Substitutions in a minibinder for a putative carbohydrate-binding module

The target is a glycosyl hydrolase family 98 putative carbohydrate-binding module domain-containing protein from Anaerocolumna, possibly represented here by a single domain.

Target sequence: MERTQLLFRTAPGSQALSGGTTTTLTSDFPNGIAVFHYPIIRILFGNRTSSGSSVTFNLIMLQGPELIGRLDSVTLSPGESFTRTYEVPGLALIIDASNNGTSDSYVDAFLYGFGPNKDWNC

Starting binder, a helical design of 80 residues: DKYMENIFKQAMIQEALDKKETMSPEEFRKFLKKNPKKRREYRKYVKENLKWLEKKGKKKSPNYKDLKSLLKFLDAVANQ

Predicted complex (target, then binder):
Amino acid sequence: MERTQLLFRTAPGSQALSGGTTTTLTSDFPNGIAVFHYPIIRILFGNRTSSGSSVTFNLIMLQGPELIGRLDSVTLSPGESFTRTYEVPGLALIIDASNNGTSDSYVDAFLYGFGPNKDWNC
Amino acid sequence: DKYMENIFKQAMIQEALDKKETMSPEEFRKFLKKNPKKRREYRKYVKENLKWLEKKGKKKSPNYKDLKSLLKFLDAVANQ
């Protein structure tokens, strides 16, 4: 039987992004979100219907302290959501979100890990 | 190296938060009592992250509040 581990989520009630700003959604964790234990991760990004602008999410993989690779970049209009599964060869992930317009937007982001533990069949 | 050490600490915090959310309080307490090394590691790294957030002026962030709640739970187990 499968186990999904929640590795990160934005606060309930969504994360507000002021127009034209970029916010590191994982910034409360100075080293990003550790993923090295999970060969597979899944993201869920959402831009709420109440948002005024599109938002670009970047999923950034850390291979070392000075080296950053971008695993994906996804732009969502108000009301859109996106999910994708990745094989992760890296050590940690950072998620940032850029509000592409002048109006506030409200976003949600979730990161799940799927790894070799007794509850995961892969 | 320092980077790997930091990522390991982050993994421990993530594990503790997941267990607190997915286990009942009684289950988590029992787990912590059976795993005192894990309890001490969780407590240490959660405290370090909280201090870092305080230095960055992030005491109002939801993640800070979640970590504070977790620390309170971990301390209660250590004292009981």

The target site combines strand residues, including Gln5, Arg9 and Leu91, with loop residues, including Arg3, Ser27 to Ala34, Phe36 and Trp120. All structures and outcomes are computed rather than measured, so every statement about binding is a prediction. Each mutant is made from, and compared with, the best design so far, called the template. The starting binder has no reliably modelled position on the target.

1. I7Q+L53A+K58R alters helix 1, helix 3 and a loop of the binder, where no contacts can be assigned to the original residues. In this mutant, the binder's predicted hold on the target is weaker. Its placement remains uncertain, so the loss of two large hydrophobic side chains is only a possible cause.

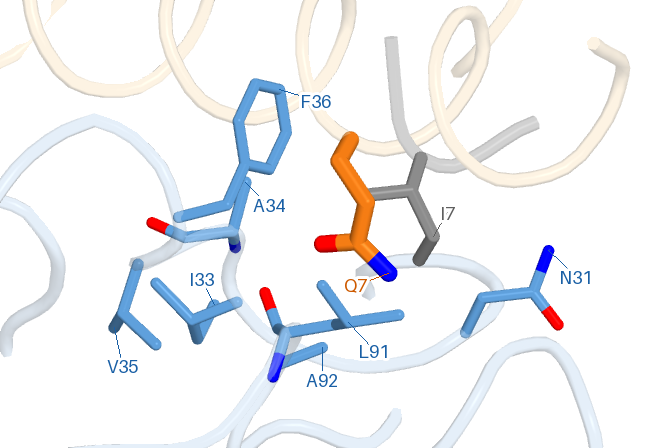
I7Q near target Asn31, Ala34 and Phe36, with the old side chain gray, the new one orange and target residues blue. Each close-up shows one of several predicted models, with close polar atoms joined by dashes; the text follows the consensus of the predictions, so the two can differ.

2. D18L+L53I+N63L changes helices 1, 3 and 4, again at residues without known partners. The combination likely disfavors complex formation. Two polar side chains become leucines, but with no dependable pose their effects cannot be traced.

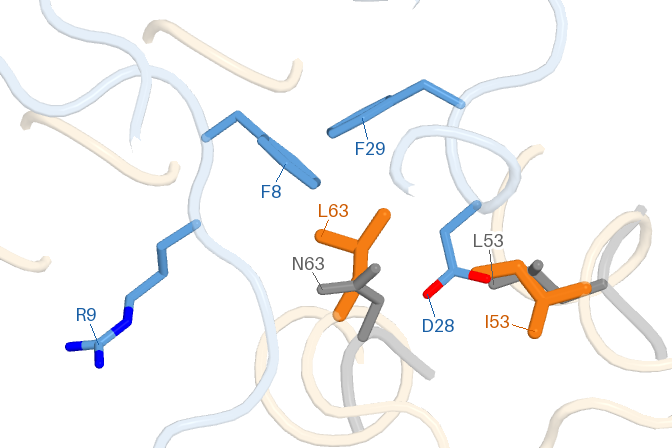
N63L and L53I with target Phe8, Arg9, Asp28 and Phe29.

3. W52Y replaces a helix 3 tryptophan, whose contacts are undefined, with a smaller aromatic residue bearing a hydroxyl. Given W52Y, the mutant is expected to fall short of the template in binding the target. Neither design docks convincingly, so this says little about which ring suits the position.

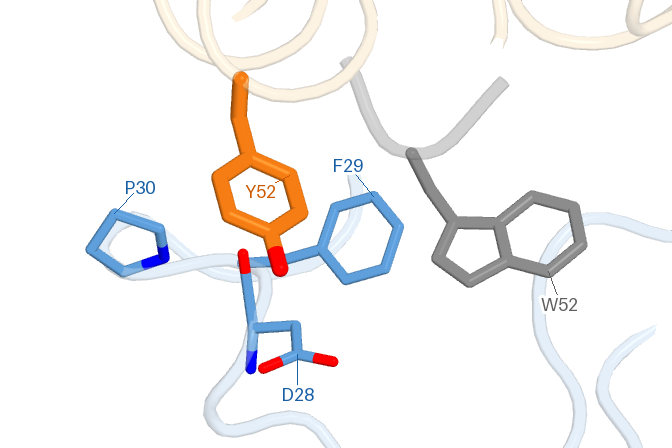
W52Y with target Asp28, Phe29 and Pro30, the old binder laid onto the new pose.

4. I13L+Q14K+E21D changes three helix 1 residues with no established contacts. Within the binder, these substitutions decrease its predicted affinity for the target. They add a positive charge and reshape two side chains, but the complex is too uncertain to suggest a cause.

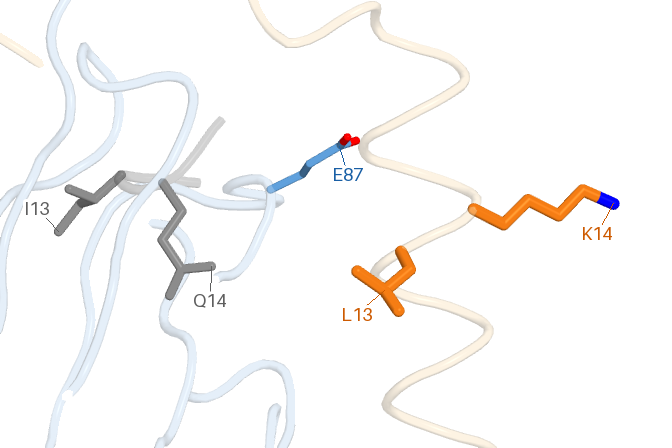
Q14K and I13L with target Glu87, the old binder superposed on the new pose.

5. Y3H+Q10H+L17Y places new rings along helix 1, where the original residues have no assignable partners. The mutant's modelled grip on the target loosens. No trustworthy arrangement emerges, and the three effects cannot be separated.

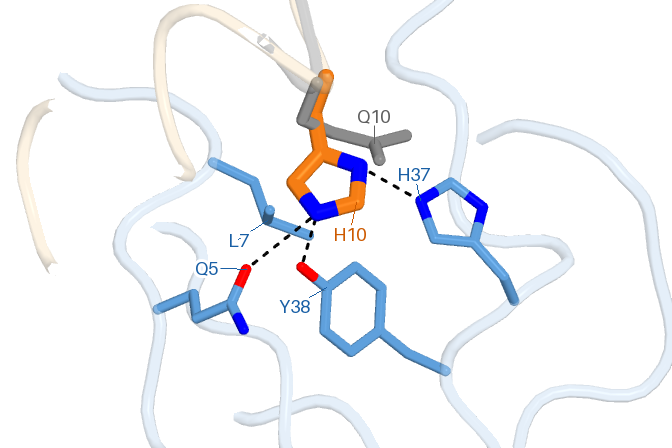
Q10H with target Gln5, Leu7, His37 and Tyr38, the old binder laid onto the new pose.

6. A11L enlarges a small helix 1 residue whose surroundings in the complex are unknown. In this mutant, the binder's computed hold is weaker. Leucine might crowd its neighbours, although no reliable pose supports that inference. The starting design remains the template.

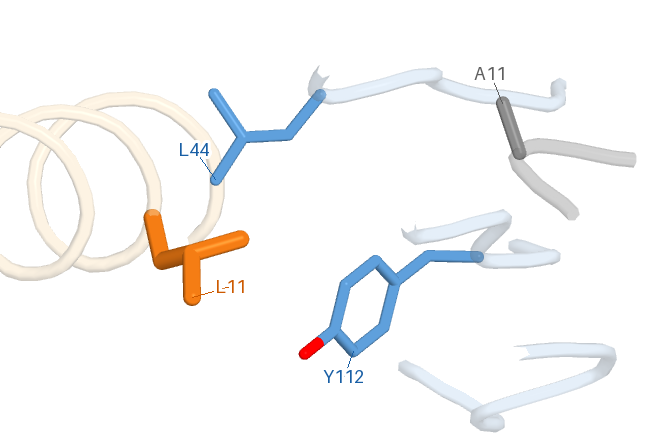
A11L with target Leu44 and Tyr112, the old binder superposed on the new pose.

7. D66R reverses the charge of a helix 4 residue with no defined contacts. The substitution likely favors complex formation, by a large margin, and the mutant becomes the template. The binder now adopts a credible pose, yet its Arg66 makes no lasting contact with the target. The benefit may be indirect, perhaps through overall charge or arginine's greater preference for helices.

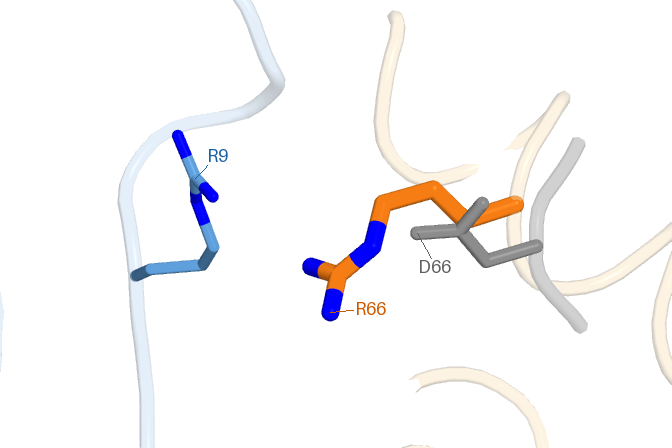
D66R with target Arg9.

8. L67M changes the next residue in helix 4, a leucine that only grazes target Phe29. Given L67M, the mutant is expected to fall far short of the template. The complex loses its defined pose. So faint a contact hardly explains this, and the leucine may instead support the binder's own helical packing.

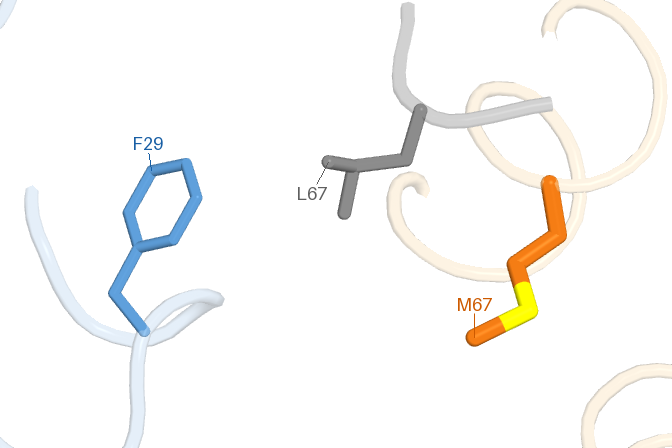
L67M with target Phe29, the mutant laid onto the template's pose.

9. K38R exchanges one basic residue for another in helix 3, where the lysine has no persistent target contact. The change increases the binder's predicted affinity and is carried forward. Arg38 also lacks a steady partner, so the contacts leave the gain unexplained.

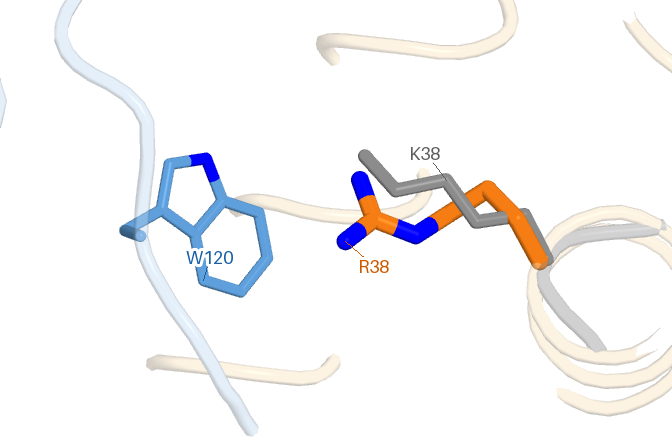
K38R with target Trp120, the old binder superposed on the new pose.

10. F8I+W52Y+P62D alters helices 1, 3 and 4. In the template, binder Phe8 rests against target Phe36 and Trp120, Trp52 against Asp28 and Pro30, and Pro62 against Ala11. The mutant's predicted grip tightens, and it becomes the template. Ile8 retains only Trp120. Tyr52 keeps both partners and adds a hydrogen bond to the backbone of target Ser27, while Asp62 forms a salt bridge with target Arg9 and lies against Ala11 and Pro12. Elsewhere, binder Ile7 gains contact with target Ala34, and Arg66 settles against Arg9 despite their like charges. Hydrogen bonds from binder Gln10 to the Gly32 backbone and from Lys58 to Ser27 disappear. The new polar pairings plausibly outweigh these losses, but no substitution can be credited alone, particularly as W52Y by itself was unfavorable in the starting design.

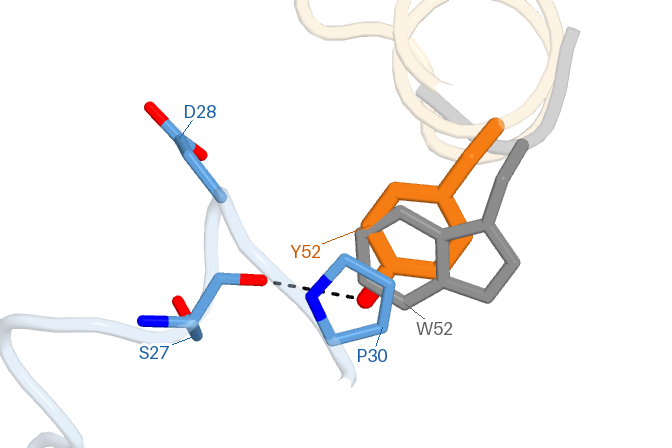
W52Y with target Ser27, Asp28 and Pro30.

11. Q10M+M12W+D18S changes three interface residues in helix 1. Binder Gln10 lies against target Phe29, Gly32, Ile33 and Ala34, and Met12 against Trp120. Asp18 forms a salt bridge with target Arg3 and both touches and hydrogen-bonds to Gln5. In this mutant, the binder's predicted hold is far weaker. No dependable pose survives, and lost charge pairing or altered packing could each be responsible.

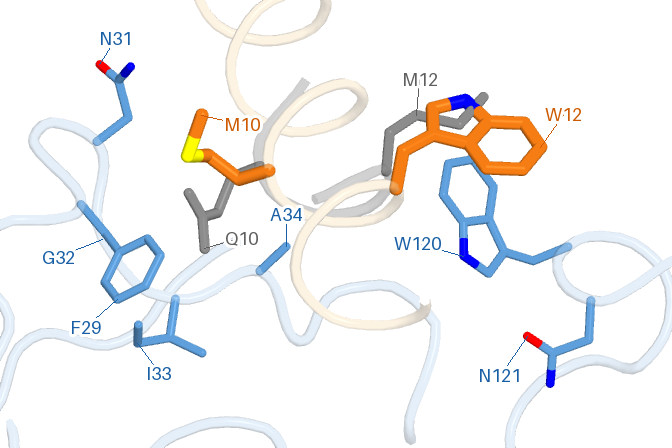
Q10M and M12W with target Phe29, Asn31 to Ala34 and Trp120.

12. Y3F removes the hydroxyl from a helix 1 ring that sits against target Gln63, Gly64, Pro65 and Leu91. It likely leaves complex formation essentially unaffected, and the template keeps Tyr3. Phe3 preserves all four contacts and also reaches target Leu62, suggesting that the ring provides the useful packing and the hydroxyl is dispensable.

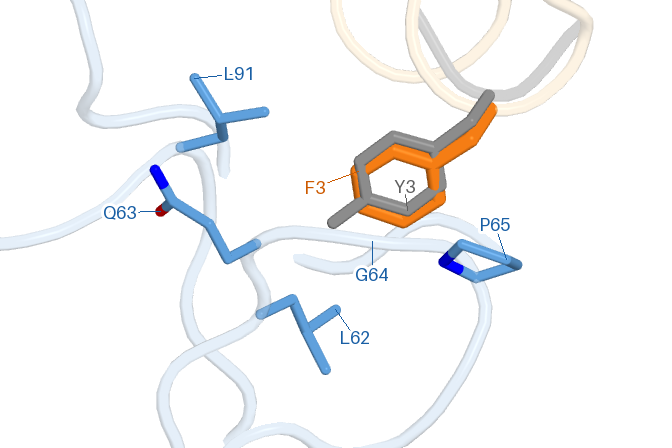
Y3F with target Leu62, Gln63, Gly64, Pro65 and Leu91.

13. D18S, now alone, replaces the helix 1 aspartate that engages target Arg3 and Gln5. Given D18S, the mutant is expected to bind far less well than the template. Its placement becomes unreliable. Serine is shorter and uncharged, so it cannot preserve the salt bridge and may not reach Gln5. This change by itself could account for the result of mutant 11.

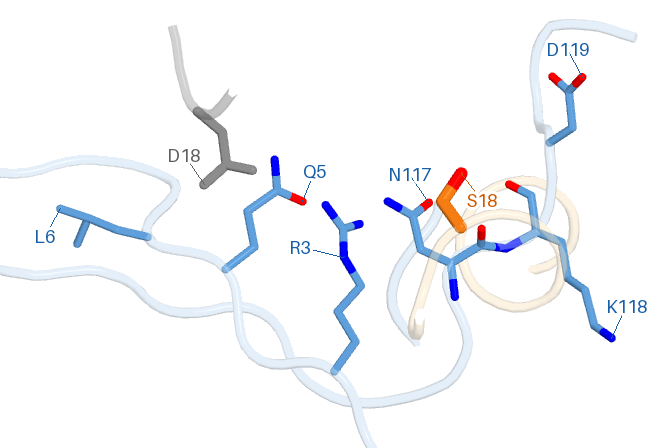
D18S with target Arg3, Gln5 and Leu6, the mutant laid onto the template's pose.

14. I8L+L53M+R66S alters binder residues in helices 1, 3 and 4 that touch target Trp120, Asp28 and Arg9, respectively. Together, the changes sharply decrease predicted affinity. The pose is lost, even though serine removes a potential repulsion from Arg9. Giving up the arginine that helped in mutant 7 is a plausible cause, but the two hydrophobic exchanges may also contribute.

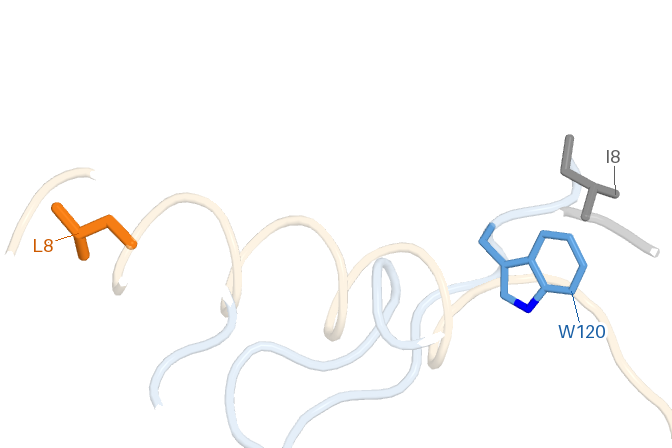
I8L with target Trp120, the mutant superposed on the template's pose.

15. M12W, on its own, enlarges the helix 1 residue lying against target Trp120. The mutant's modelled grip loosens greatly. The binder shifts, Trp12 finds no steady partner, and binder Gln10 loses contact with target Gly32, Ile33 and Ala34. The rigid indole probably cannot fit where flexible methionine does, giving mutant 11 a second likely liability.

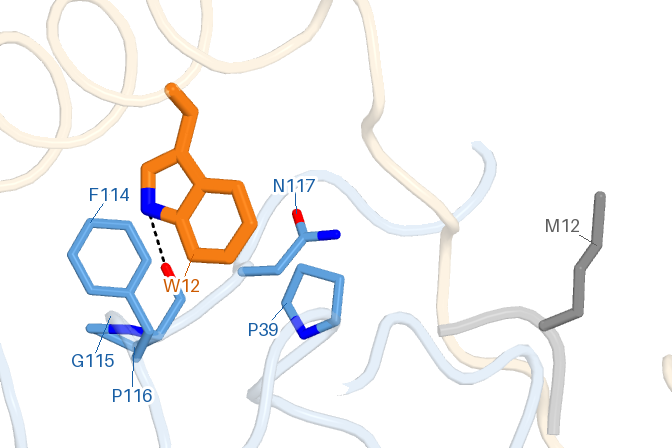
M12W with target Pro39 and Phe114 to Asn117, the old binder laid onto the new pose.

16. L67F puts an aromatic ring in place of the helix 4 leucine that brushes target Phe29. In this mutant, the binder's predicted hold is far weaker. As with methionine, no credible pose remains. Both a flexible chain and a larger ring are therefore poorly tolerated, which suggests that leucine's particular shape matters, perhaps within the binder itself.

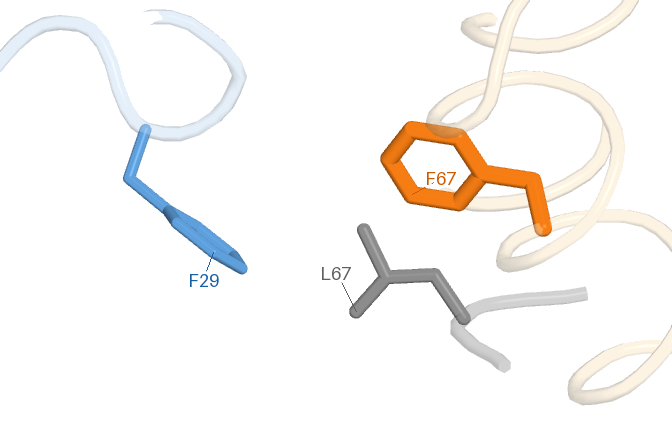
L67F with target Phe29, the mutant superposed on the template's pose.

The best design overall is mutant 10, which carries F8I+K38R+W52Y+P62D+D66R relative to the start. It is predicted to bind far better than the starting binder, through a confidently modelled interface.

Final sequence: DKYMENIIKQAMIQEALDKKETMSPEEFRKFLKKNPKRRREYRKYVKENLKYLEKKGKKKSDNYKRLKSLLKFLDAVANQ

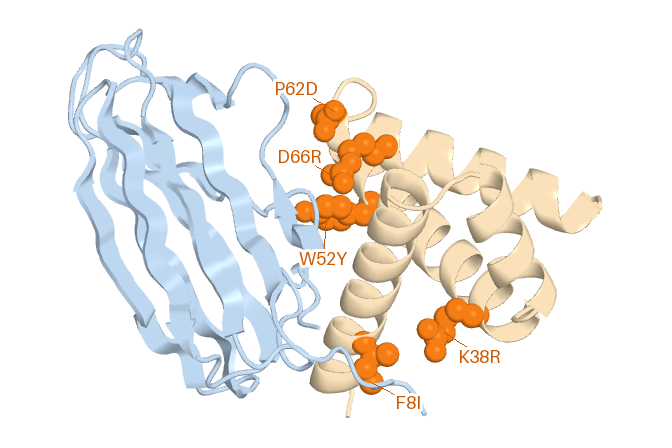
The final complex, with the target pale blue, the binder pale orange and side chains that differ from the start as orange spheres.

Against this target, the predictions favor a helix 1 that combines packing with a charged anchor. The clearest evidence supports an acidic residue at binder position 18, facing target Arg3 and Gln5, and methionine over tryptophan at position 12, beside Trp120. Position 3 accepts either tyrosine or phenylalanine against target Gln63 to Pro65 and Leu91. Binder Ile7, Ile8 and Ala11 supply nonpolar contacts around target Phe36 and Trp120, while Gln10 and Gln14 line Ile33 and Ala34, with Gln14 bonding to the Ala34 backbone. The individual worth of these latter contacts is not established.

From helices 3 and 4 and the loop between them, the predictions favor polar partners for target Asp28, supplied by binder Asn49, Lys58 and Asn63. Tyr52 against the Ser27 to Pro30 loop and Asp62 opposite Arg9 are supported only in combination with Ile8. Arg38, Arg66 and Leu67 are also favored, although direct contacts do little to explain them. The changes to avoid, on these predictions, are serine at position 18, tryptophan at 12, a return to aspartate at 66, and methionine or phenylalanine at 67.